The starting design is a 76-residue helical minibinder set against 5'-methylthioadenosine/S-adenosylhomocysteine nucleosidase from Bacillota. All structures and binding outcomes described here come from computation, not laboratory measurement.

Target sequence: MIGIIGAMEEEVNAILDKCEINQEKQILDCHFYEGKVFDKDIVVLQGGIGKVNAAICTSILISEYHPNFIINIGSAGGLQSNQNVGDVVISKEVAYHDVDVTAFGRQIGEIPGMPVVFKADSILVDKAKTILNEMNITYHHGLIVSGDQFIHQKVQVDEIKNNFPNALCSEMESTAIAQTCYKYQIPFIITRSLSDVFGKGNSSIQFDEYLKKASEASAKLCVELVKVA

Starting design: SRRRDEDLTPAERQQRYLNMAFYAGLRFFRQLENLRQAEDPDQELIAEFERVAEEARRLWNAEDFEAAAALLRAHL

Here is the predicted structure of the unmutated complex.
Amino acid sequence: MIGIIGAMEEEVNAILDKCEINQEKQILDCHFYEGKVFDKDIVVLQGGIGKVNAAICTSILISEYHPNFIINIGSAGGLQSNQNVGDVVISKEVAYHDVDVTAFGRQIGEIPGMPVVFKADSILVDKAKTILNEMNITYHHGLIVSGDQFIHQKVQVDEIKNNFPNALCSEMESTAIAQTCYKYQIPFIITRSLSDVFGKGNSSIQFDEYLKKASEASAKLCVELVKVA
Amino acid sequence: SRRRDEDLTPAERQQRYLNMAFYAGLRFFRQLENLRQAEDPDQELIAEFERVAEEARRLWNAEDFEAAAALLRAHL
Repeated sequence: MIGIIGAMEEEVNAILDKCEINQEKQILDCHFYEGKVFDKDIVVLQGGIGKVNAAICTSILISEYHPNFIINIGSAGGLQSNQNVGDVVISKEVAYHDVDVTAFGRQIGEIPGMPVVFKADSILVDKAKTILNEMNITYHHGLIVSGDQFIHQKVQVDEIKNNFPNALCSEMESTAIAQTCYKYQIPFIITRSLSDVFGKGNSSIQFDEYLKKASEASAKLCVELVKVA
Repeated sequence: SRRRDEDLTPAERQQRYLNMAFYAGLRFFRQLENLRQAEDPDQELIAEFERVAEEARRLWNAEDFEAAAALLRAHL
């Protein structure tokens, strides 16, 4: 059993179109699609927005379906000037940008009793890199940061870069998914398509084109990763 | 898509368009900030994006997420 977590319906549907889905159910506001691809058992989850919703749905996915590993797909805001819209970020590690227990001498992002960063499975990462190279998709491998903030202002981005100068992108779910996987001892990989890059350009009038291409690319990456895992 | 709008409950339809408006909004507001931070800012384009932002907030606050999503996507 392999778990796949997406957020946008377009992302989830692109995966489902490549799969043989035989059962659909909803538990709370979490939507699950169970089926097969390449004779492998899969479950696709459409999760909610934010850390708590992501942790709830991921915990239900793990307790109901017992996946061997989890793949998360989605969009993210790029944080580095060498990135372009449509590039893929593969997690080396993920961290919270909005956790602050520094009054007790902890690092930004460190929840007491948890690691500061959650590490993606290196075998899954290596396989994803090979697949992305074969697809001729530019990718970046490194730190993804997550938080319950609508990151759009320079002051917000500057604070993230000050605390995490090597952060490649920001979004709102990956680290909560990773923390849940950590607690269950489930391997994970996060793959995120850059919907925009902060401080770069003003020509983003083709959101629907970006979303279609990114969803198709993410779906292909997911099913190829399932095939070889 | 697996389900058409007519096959959804009103709550499910509302959630669909809330999600669409949210993710379109992330990109839209980041692009507005990119326009503001440009070396030679296009003040007329910034003013247009600010008008769209105001209307998108009004639609969102009225819980018209379908209209908010359509507005935000049209400017991306």

The binder's first helix supplies most of the interface. Its Arg16 pairs with target Glu9, and its Phe22 and Tyr23 cover a hydrophobic patch around target Ile49. Farther along, binder Arg27, Arg30, Glu33 and Asn34 meet the target loops around His152 and Asp196. From the third helix, binder Arg73 reaches target Glu10, Phe207 and Asp208. Each round alters the incumbent, the best design so far, and is judged against it.

## Round 1: Position 26

Changing Leu26 to Ala gives a better predicted binder, which becomes the incumbent. Alanine still rests against target Phe150, and binder Arg27 gains a hydrogen bond to target Ser203. The smaller side chain may let the helix settle more comfortably while preserving the nonpolar contact.

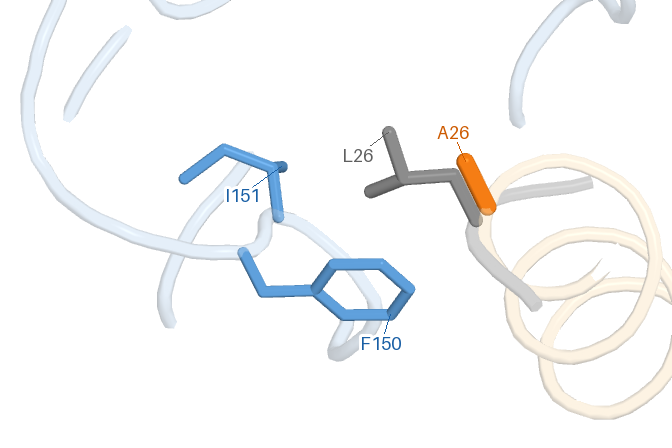
Leu26 to Ala, with the old side chain in gray, the new one in orange, and target Phe150 and Ile151 in blue. Here and below, any dashes link polar atoms that lie close in one sampled model; the text goes by what most predictions agree on, which may be fewer bonds.

## Round 2: Positions 20 and 33

Met20 to Arg with Glu33 to Ala leaves predicted binding about the same, so the incumbent stays. Arg20 forms a salt bridge with target Glu9. Ala33 retains target Phe198 but gives up the glutamate's contacts with target His152, Gln153 and the Lys154 backbone. The gain and the losses may cancel.

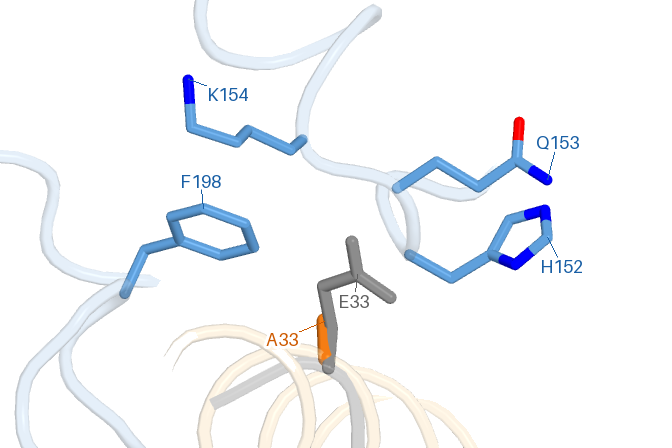
Glu33 to Ala beside target His152, Gln153, Lys154 and Phe198.

## Round 3: Positions 33 and 35

With Glu33 to His and Leu35 to Asn, the design is predicted to bind far worse. Asn35 hydrogen-bonds to target Asn202, which leucine only grazed. His33, however, loses target His152 and the hydrogen bond to the Lys154 backbone. Alanine also lost these, so an awkward fit of the ring is possible, though Asn35 may share the blame.

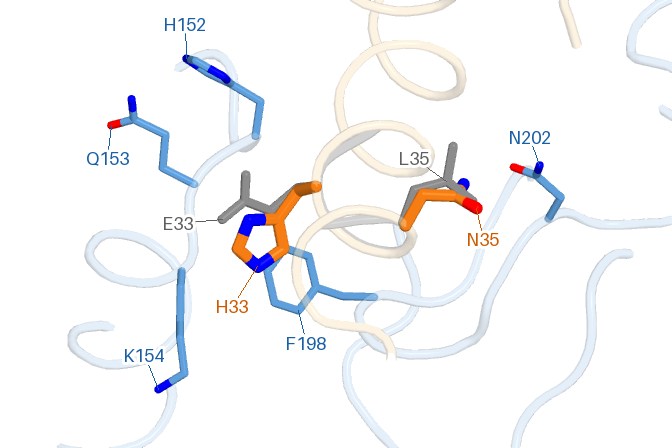
Glu33 to His and Leu35 to Asn, with target His152, Lys154, Phe198 and Asn202.

## Round 4: Positions 16, 29 and 30

Arg16 to Phe, Phe29 to His and Arg30 to Lys together make a far poorer predicted binder. Phe16 cannot maintain the salt bridge to target Glu9, while His29 keeps the same neighbors. Lys30 still pairs with target Asp196 but drops the hydrogen bond to the target's Ile151 backbone, and binder Asn34 loses part of its hold. Several losses probably contribute.

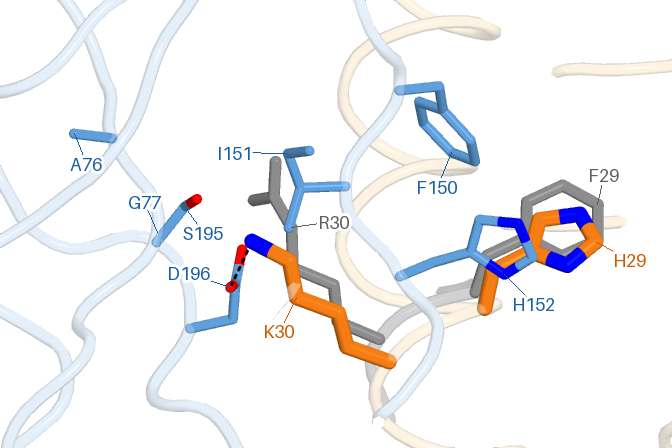
Arg30 to Lys and Phe29 to His near target Phe150, Ile151, His152 and Asp196.

## Round 5: Positions 3, 29 and 73

The combination of Arg3 to Lys, Phe29 to Val and Arg73 to His is predicted to bind worse. Lys3 has no stable partner, and Val29 still meets target Phe150 and His152. His73 replaces salt bridges to target Glu10 and Asp208 with a hydrogen bond to Asp208. A mostly neutral histidine plausibly suits this acidic spot less well.

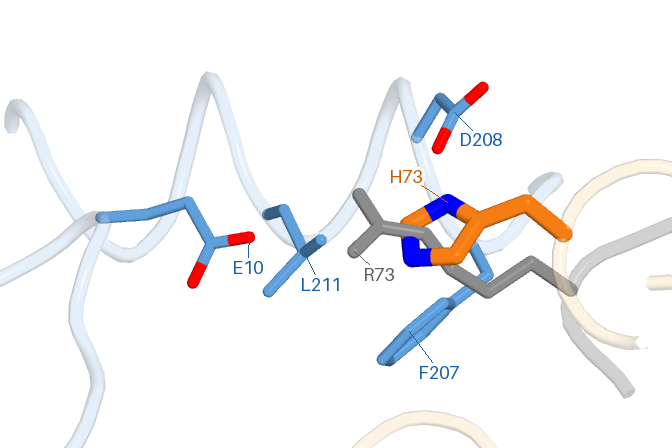
Arg73 to His beside target Glu10, Phe207 and Asp208.

## Round 6: Position 31

Gln31 to Arg alone yields a poorer predicted binder. Glutamine lightly brushes the target loop from Lys200 to Ser203, whereas arginine hydrogen-bonds to its Asn202. Meanwhile binder Ala24 loses target Phe207, and binder Arg27 loses target Ser203. Accommodating the longer side chain may cost more than its new bond returns.

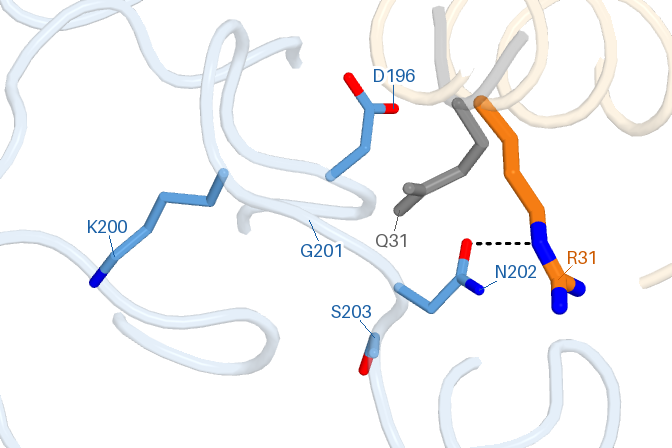
Gln31 to Arg and the target loop from Lys200 to Ser203.

## Round 7: Positions 20, 31 and 45

Predicted binding hardly moves with Met20 to Tyr, Gln31 to Leu and Leu45 to Glu, and none is kept. Tyr20 adds a hydrogen bond to target Glu9, while binder Tyr23 loses target Ala7. Positions 31 and 45 make only glancing contact near target Asn202 before and after, which may explain their tolerance of these substitutions.

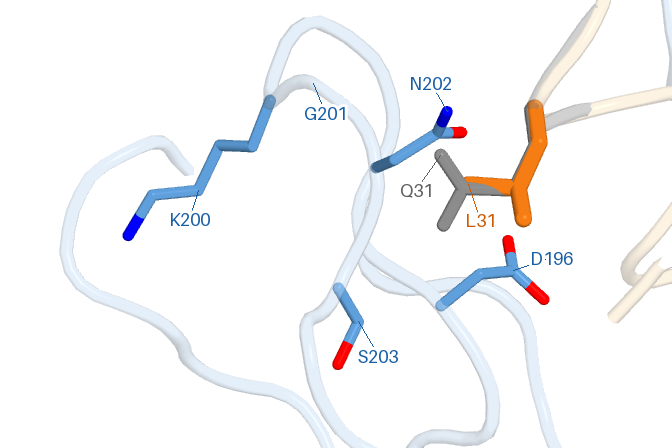
Gln31 to Leu near target Gly201, Asn202 and Ser203.

## Round 8: Positions 2, 3 and 33

A design carrying Arg2 to Thr, Arg3 to Thr and Glu33 to Lys is predicted to bind far worse. It cannot be placed reliably on the target, so contacts offer no explanation. A positive charge near target Lys154 could be unfavorable, but removing the two arginines may also matter.

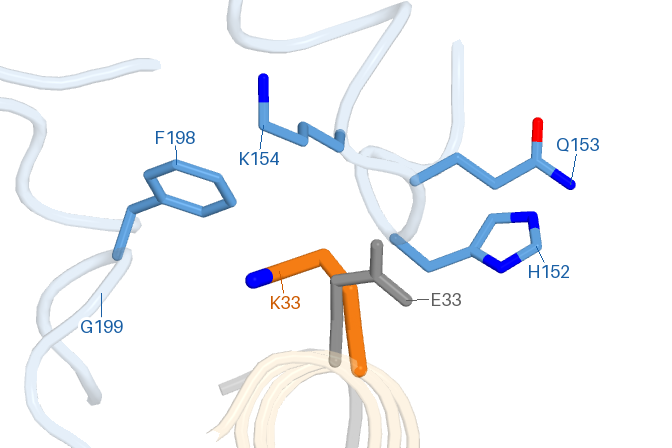
Glu33 to Lys, with target His152, Gln153, Lys154 and Phe198.

## Round 9: Position 22

The single substitution Phe22 to Ile makes a poorer predicted binder. The aromatic ring spans target Ile49, Phe150 and Met172, while isoleucine reaches only Ile49. Binder Tyr23 and Ala24 also lose contacts, so the cost may reflect looser packing along this stretch of helix.

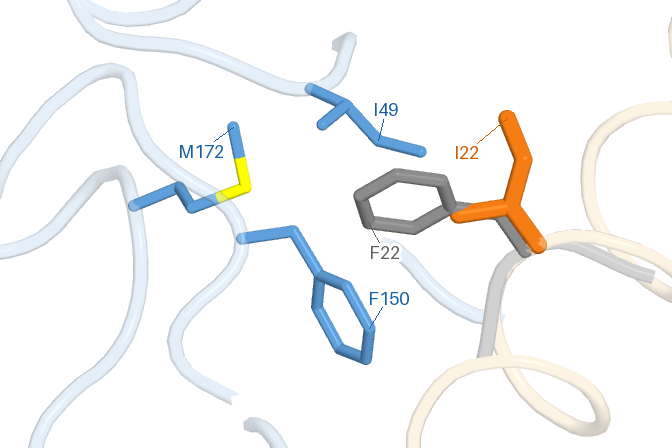
Phe22 to Ile among target Ile49, Phe150 and Met172.

## Round 10: Position 30

After Arg30 to His, the design is predicted to bind worse. Histidine preserves the hydrogen bond to the target's Ile151 backbone and lies against target Asp196, but forms no salt bridge. Lysine in round 4 did the reverse. Arginine's long, charged side chain appears valuable because it supplies both interactions.

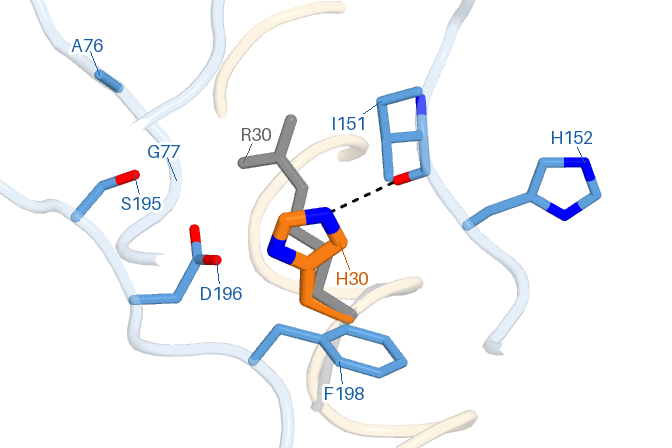
Arg30 to His beside target Ile151, Asp196 and Phe198.

## Round 11: Positions 12, 24 and 30

Glu12 to Asp, Ala24 to Val and Arg30 to Tyr produce a poorer predicted binder. Asp12 remains peripheral, and Val24 keeps target Phe207. Tyr30 fits against target Gly77, His152, Asp196 and Phe198 but makes neither of arginine's polar interactions. Binder Arg27 takes over the salt bridge to target Asp196, apparently without compensating fully.

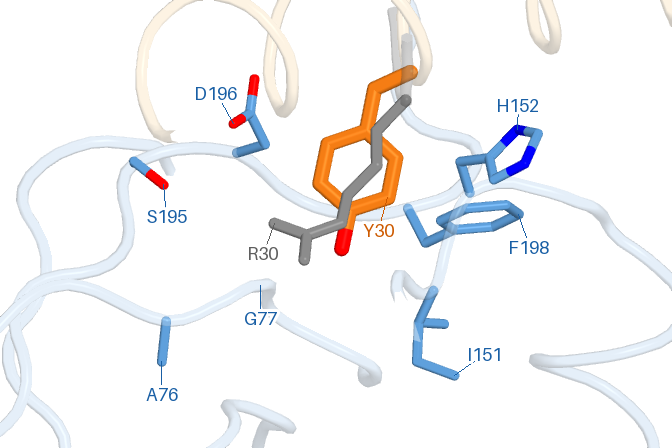
Arg30 to Tyr among target Gly77, His152, Asp196 and Phe198.

## Round 12: Positions 16, 22 and 30

Combining Arg16 to Lys, Phe22 to Val and Arg30 to Phe gives a design predicted to bind worse. Lys16 touches target Glu9 without a salt bridge, and Val22 falls short of target Met172. Phe30, like tyrosine, offers only packing where arginine made polar bonds. Any of these changes could contribute.

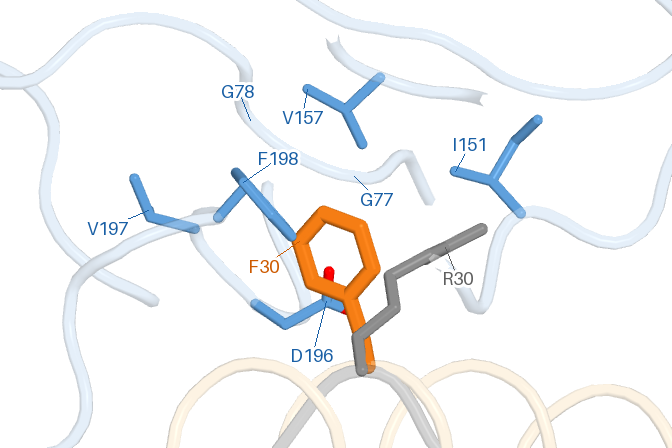
Arg30 to Phe with target Ile151, Asp196, Val197 and Phe198.

## Round 13: Position 23

Tyr23 to His is predicted to bind about as well as the incumbent and is not adopted. The smaller ring keeps target Met8 and releases target Ala7, suggesting that the latter contact adds little.

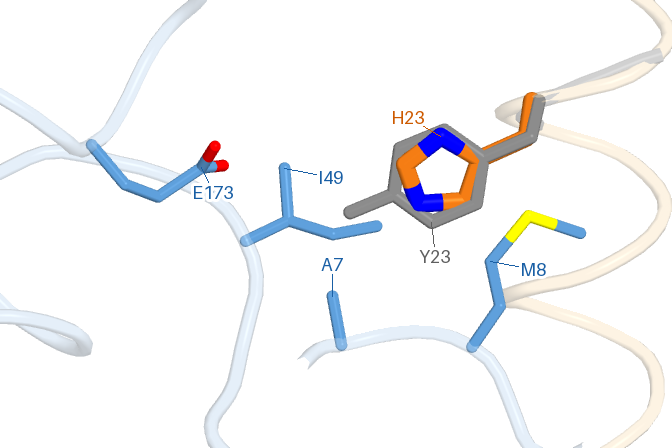
Tyr23 to His near target Ala7, Met8 and Ile49.

## Round 14: Positions 19, 30 and 35

Asn19 to Ser, Arg30 to Glu and Leu35 to Trp result in a far poorer predicted binder. Ser19 loses already faint contacts, and Trp35 leans on target Asn202. Glu30 forfeits the bond to the target's Ile151 backbone and puts a negative charge beside target Asp196. Repulsion is a likely cause, although it is not tested alone.

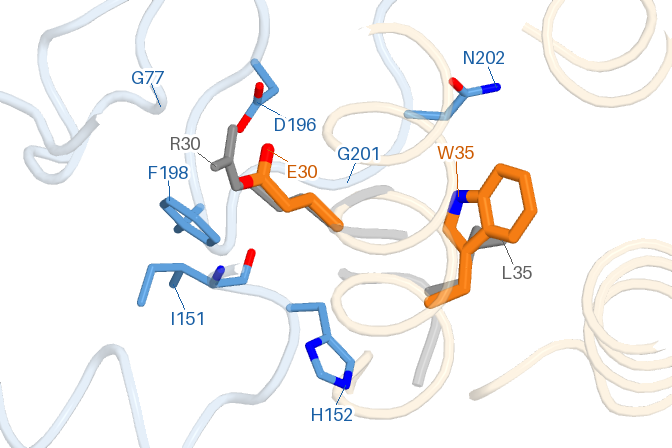
Arg30 to Glu and Leu35 to Trp, with target Ile151, Asp196 and Asn202.

## Round 15: Positions 3 and 49

With Arg3 to His and Phe49 to Trp, the design is predicted to bind better, and both join Ala26 in the incumbent. His3 hydrogen-bonds to target Glu24, which arginine only skimmed. Trp49 just reaches target Asn202, where phenylalanine had no lasting contact, and binder Gln31 gains a bond to the target's Ser203 backbone. Either substitution, or both, may be responsible.

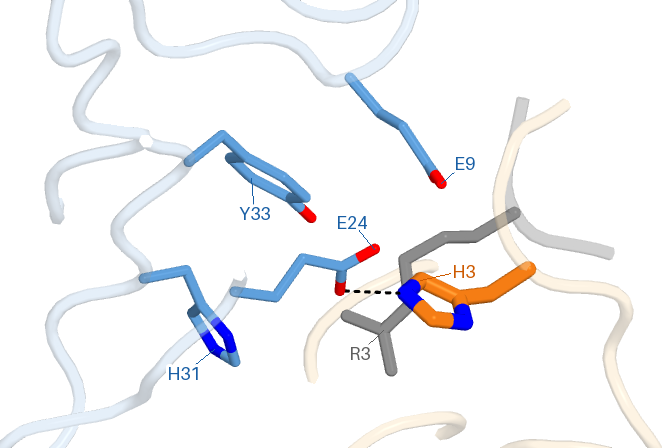
Arg3 to His beside target Glu24, His31 and Tyr33.

## Round 16: Positions 22, 35 and 73

Phe22 to Val, Leu35 to Ser and Arg73 to Lys make a comparable predicted binder, so the incumbent stands. Val22 retains only target Ile49, and Ser35 eases away from target Asn202. Lys73 loses target Glu10 but keeps the salt bridge to Asp208. New contacts between binder Asn34 and target Gly201 may offset these losses, and the ring at position 22 is evidently dispensable in this setting.

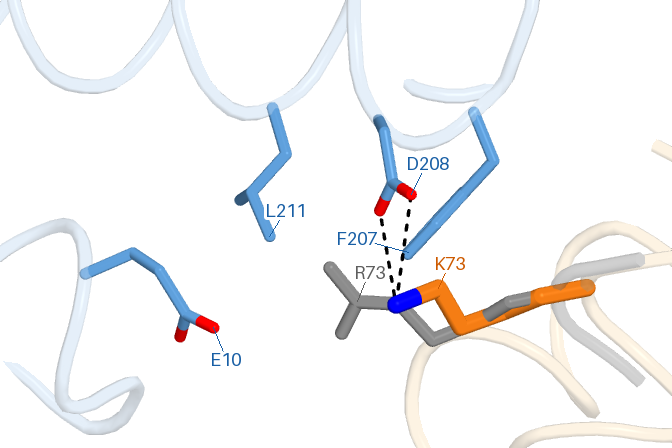
Arg73 to Lys near target Glu10, Phe207 and Asp208.

## Round 17: Positions 19, 20 and 31

Together, Asn19 to Met, Met20 to Lys and Gln31 to Val give a better predicted binder, and all are carried forward. Met19 lays a nonpolar chain against target Ala7 and Ile49, and Lys20 forms salt bridges with target Glu9 and Glu10. Both positions previously made only marginal contact. Val31 stays against target Asn202 but loses the Ser203 backbone bond. The closer chemical match at 19 and 20 plausibly drives the gain, though no substitution is isolated.

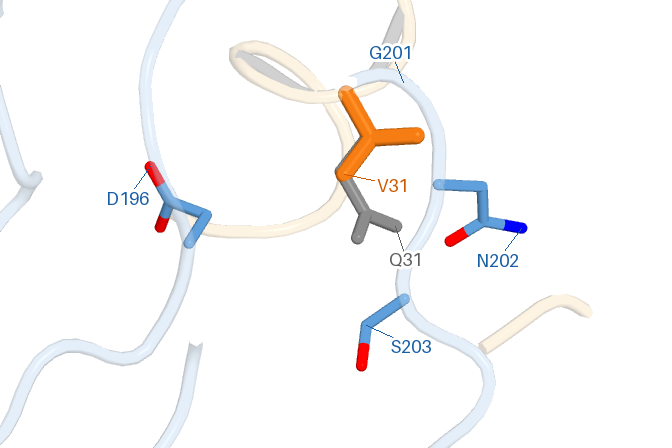
Gln31 to Val beside target Gly201, Asn202 and Ser203.

## Round 18: Positions 27 and 73

Arg27 to His paired with Arg73 to Asn is predicted to bind worse. His27 keeps target Ser195 and Phe207 but loses the hydrogen bond to the target's Ile205 backbone. Short, neutral Asn73 abandons the salt bridges to target Glu10 and Asp208. This echoes round 5 and suggests that positive charge matters at position 73.

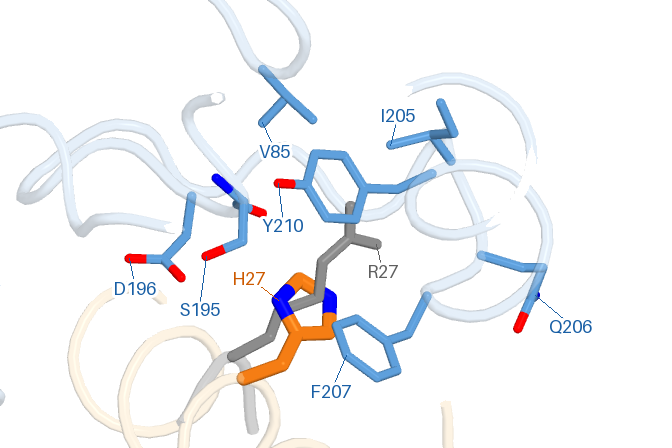
Arg27 to His with target Ser195, Ile205 and Phe207.

## The final design and what the target favors

The best design is the incumbent from round 17, a far better predicted binder than the start. It carries Arg3 to His, Asn19 to Met, Met20 to Lys, Leu26 to Ala, Gln31 to Val and Phe49 to Trp.

Final design: SRHRDEDLTPAERQQRYLMKAFYAGARFFRVLENLRQAEDPDQELIAEWERVAEEARRLWNAEDFEAAAALLRAHL

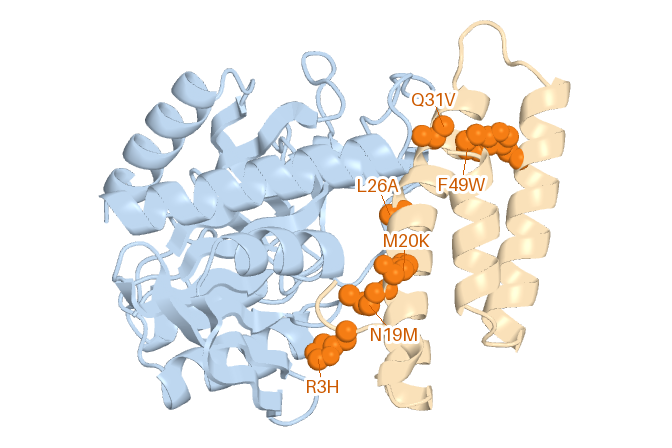
The final complex, with the target in pale blue, the binder in pale orange, and side chains that differ from the start as orange spheres.

The predictions favor a helix that meets the target's acidic residues with positive charges and hydrogen-bonds to its loop backbones. Binder Arg30 does both, and every design replacing it fares worse. Arg16 and Lys20 suit target Glu9 and Glu10, as arginine or lysine at 73 suits target Asp208, although this evidence comes from combined substitutions. Binder Arg27, Glu33 and Asn34 supply further bonds to the target backbone, and His3 adds one to the side chain of target Glu24.

For packing, the predictions favor a small alanine at binder position 26 and nonpolar side chains such as Met19 and Phe22 beside target Ile49. Position 23 accepts tyrosine or histidine, and Val31 and Trp49 are compatible with the target loop around Asn202.

The predictions argue against arginine at 31, isoleucine at 22 and, less certainly, histidine or lysine at 33 and neutral residues at 73. Above all, they disfavor giving up Arg30, particularly for an acidic side chain facing target Asp196.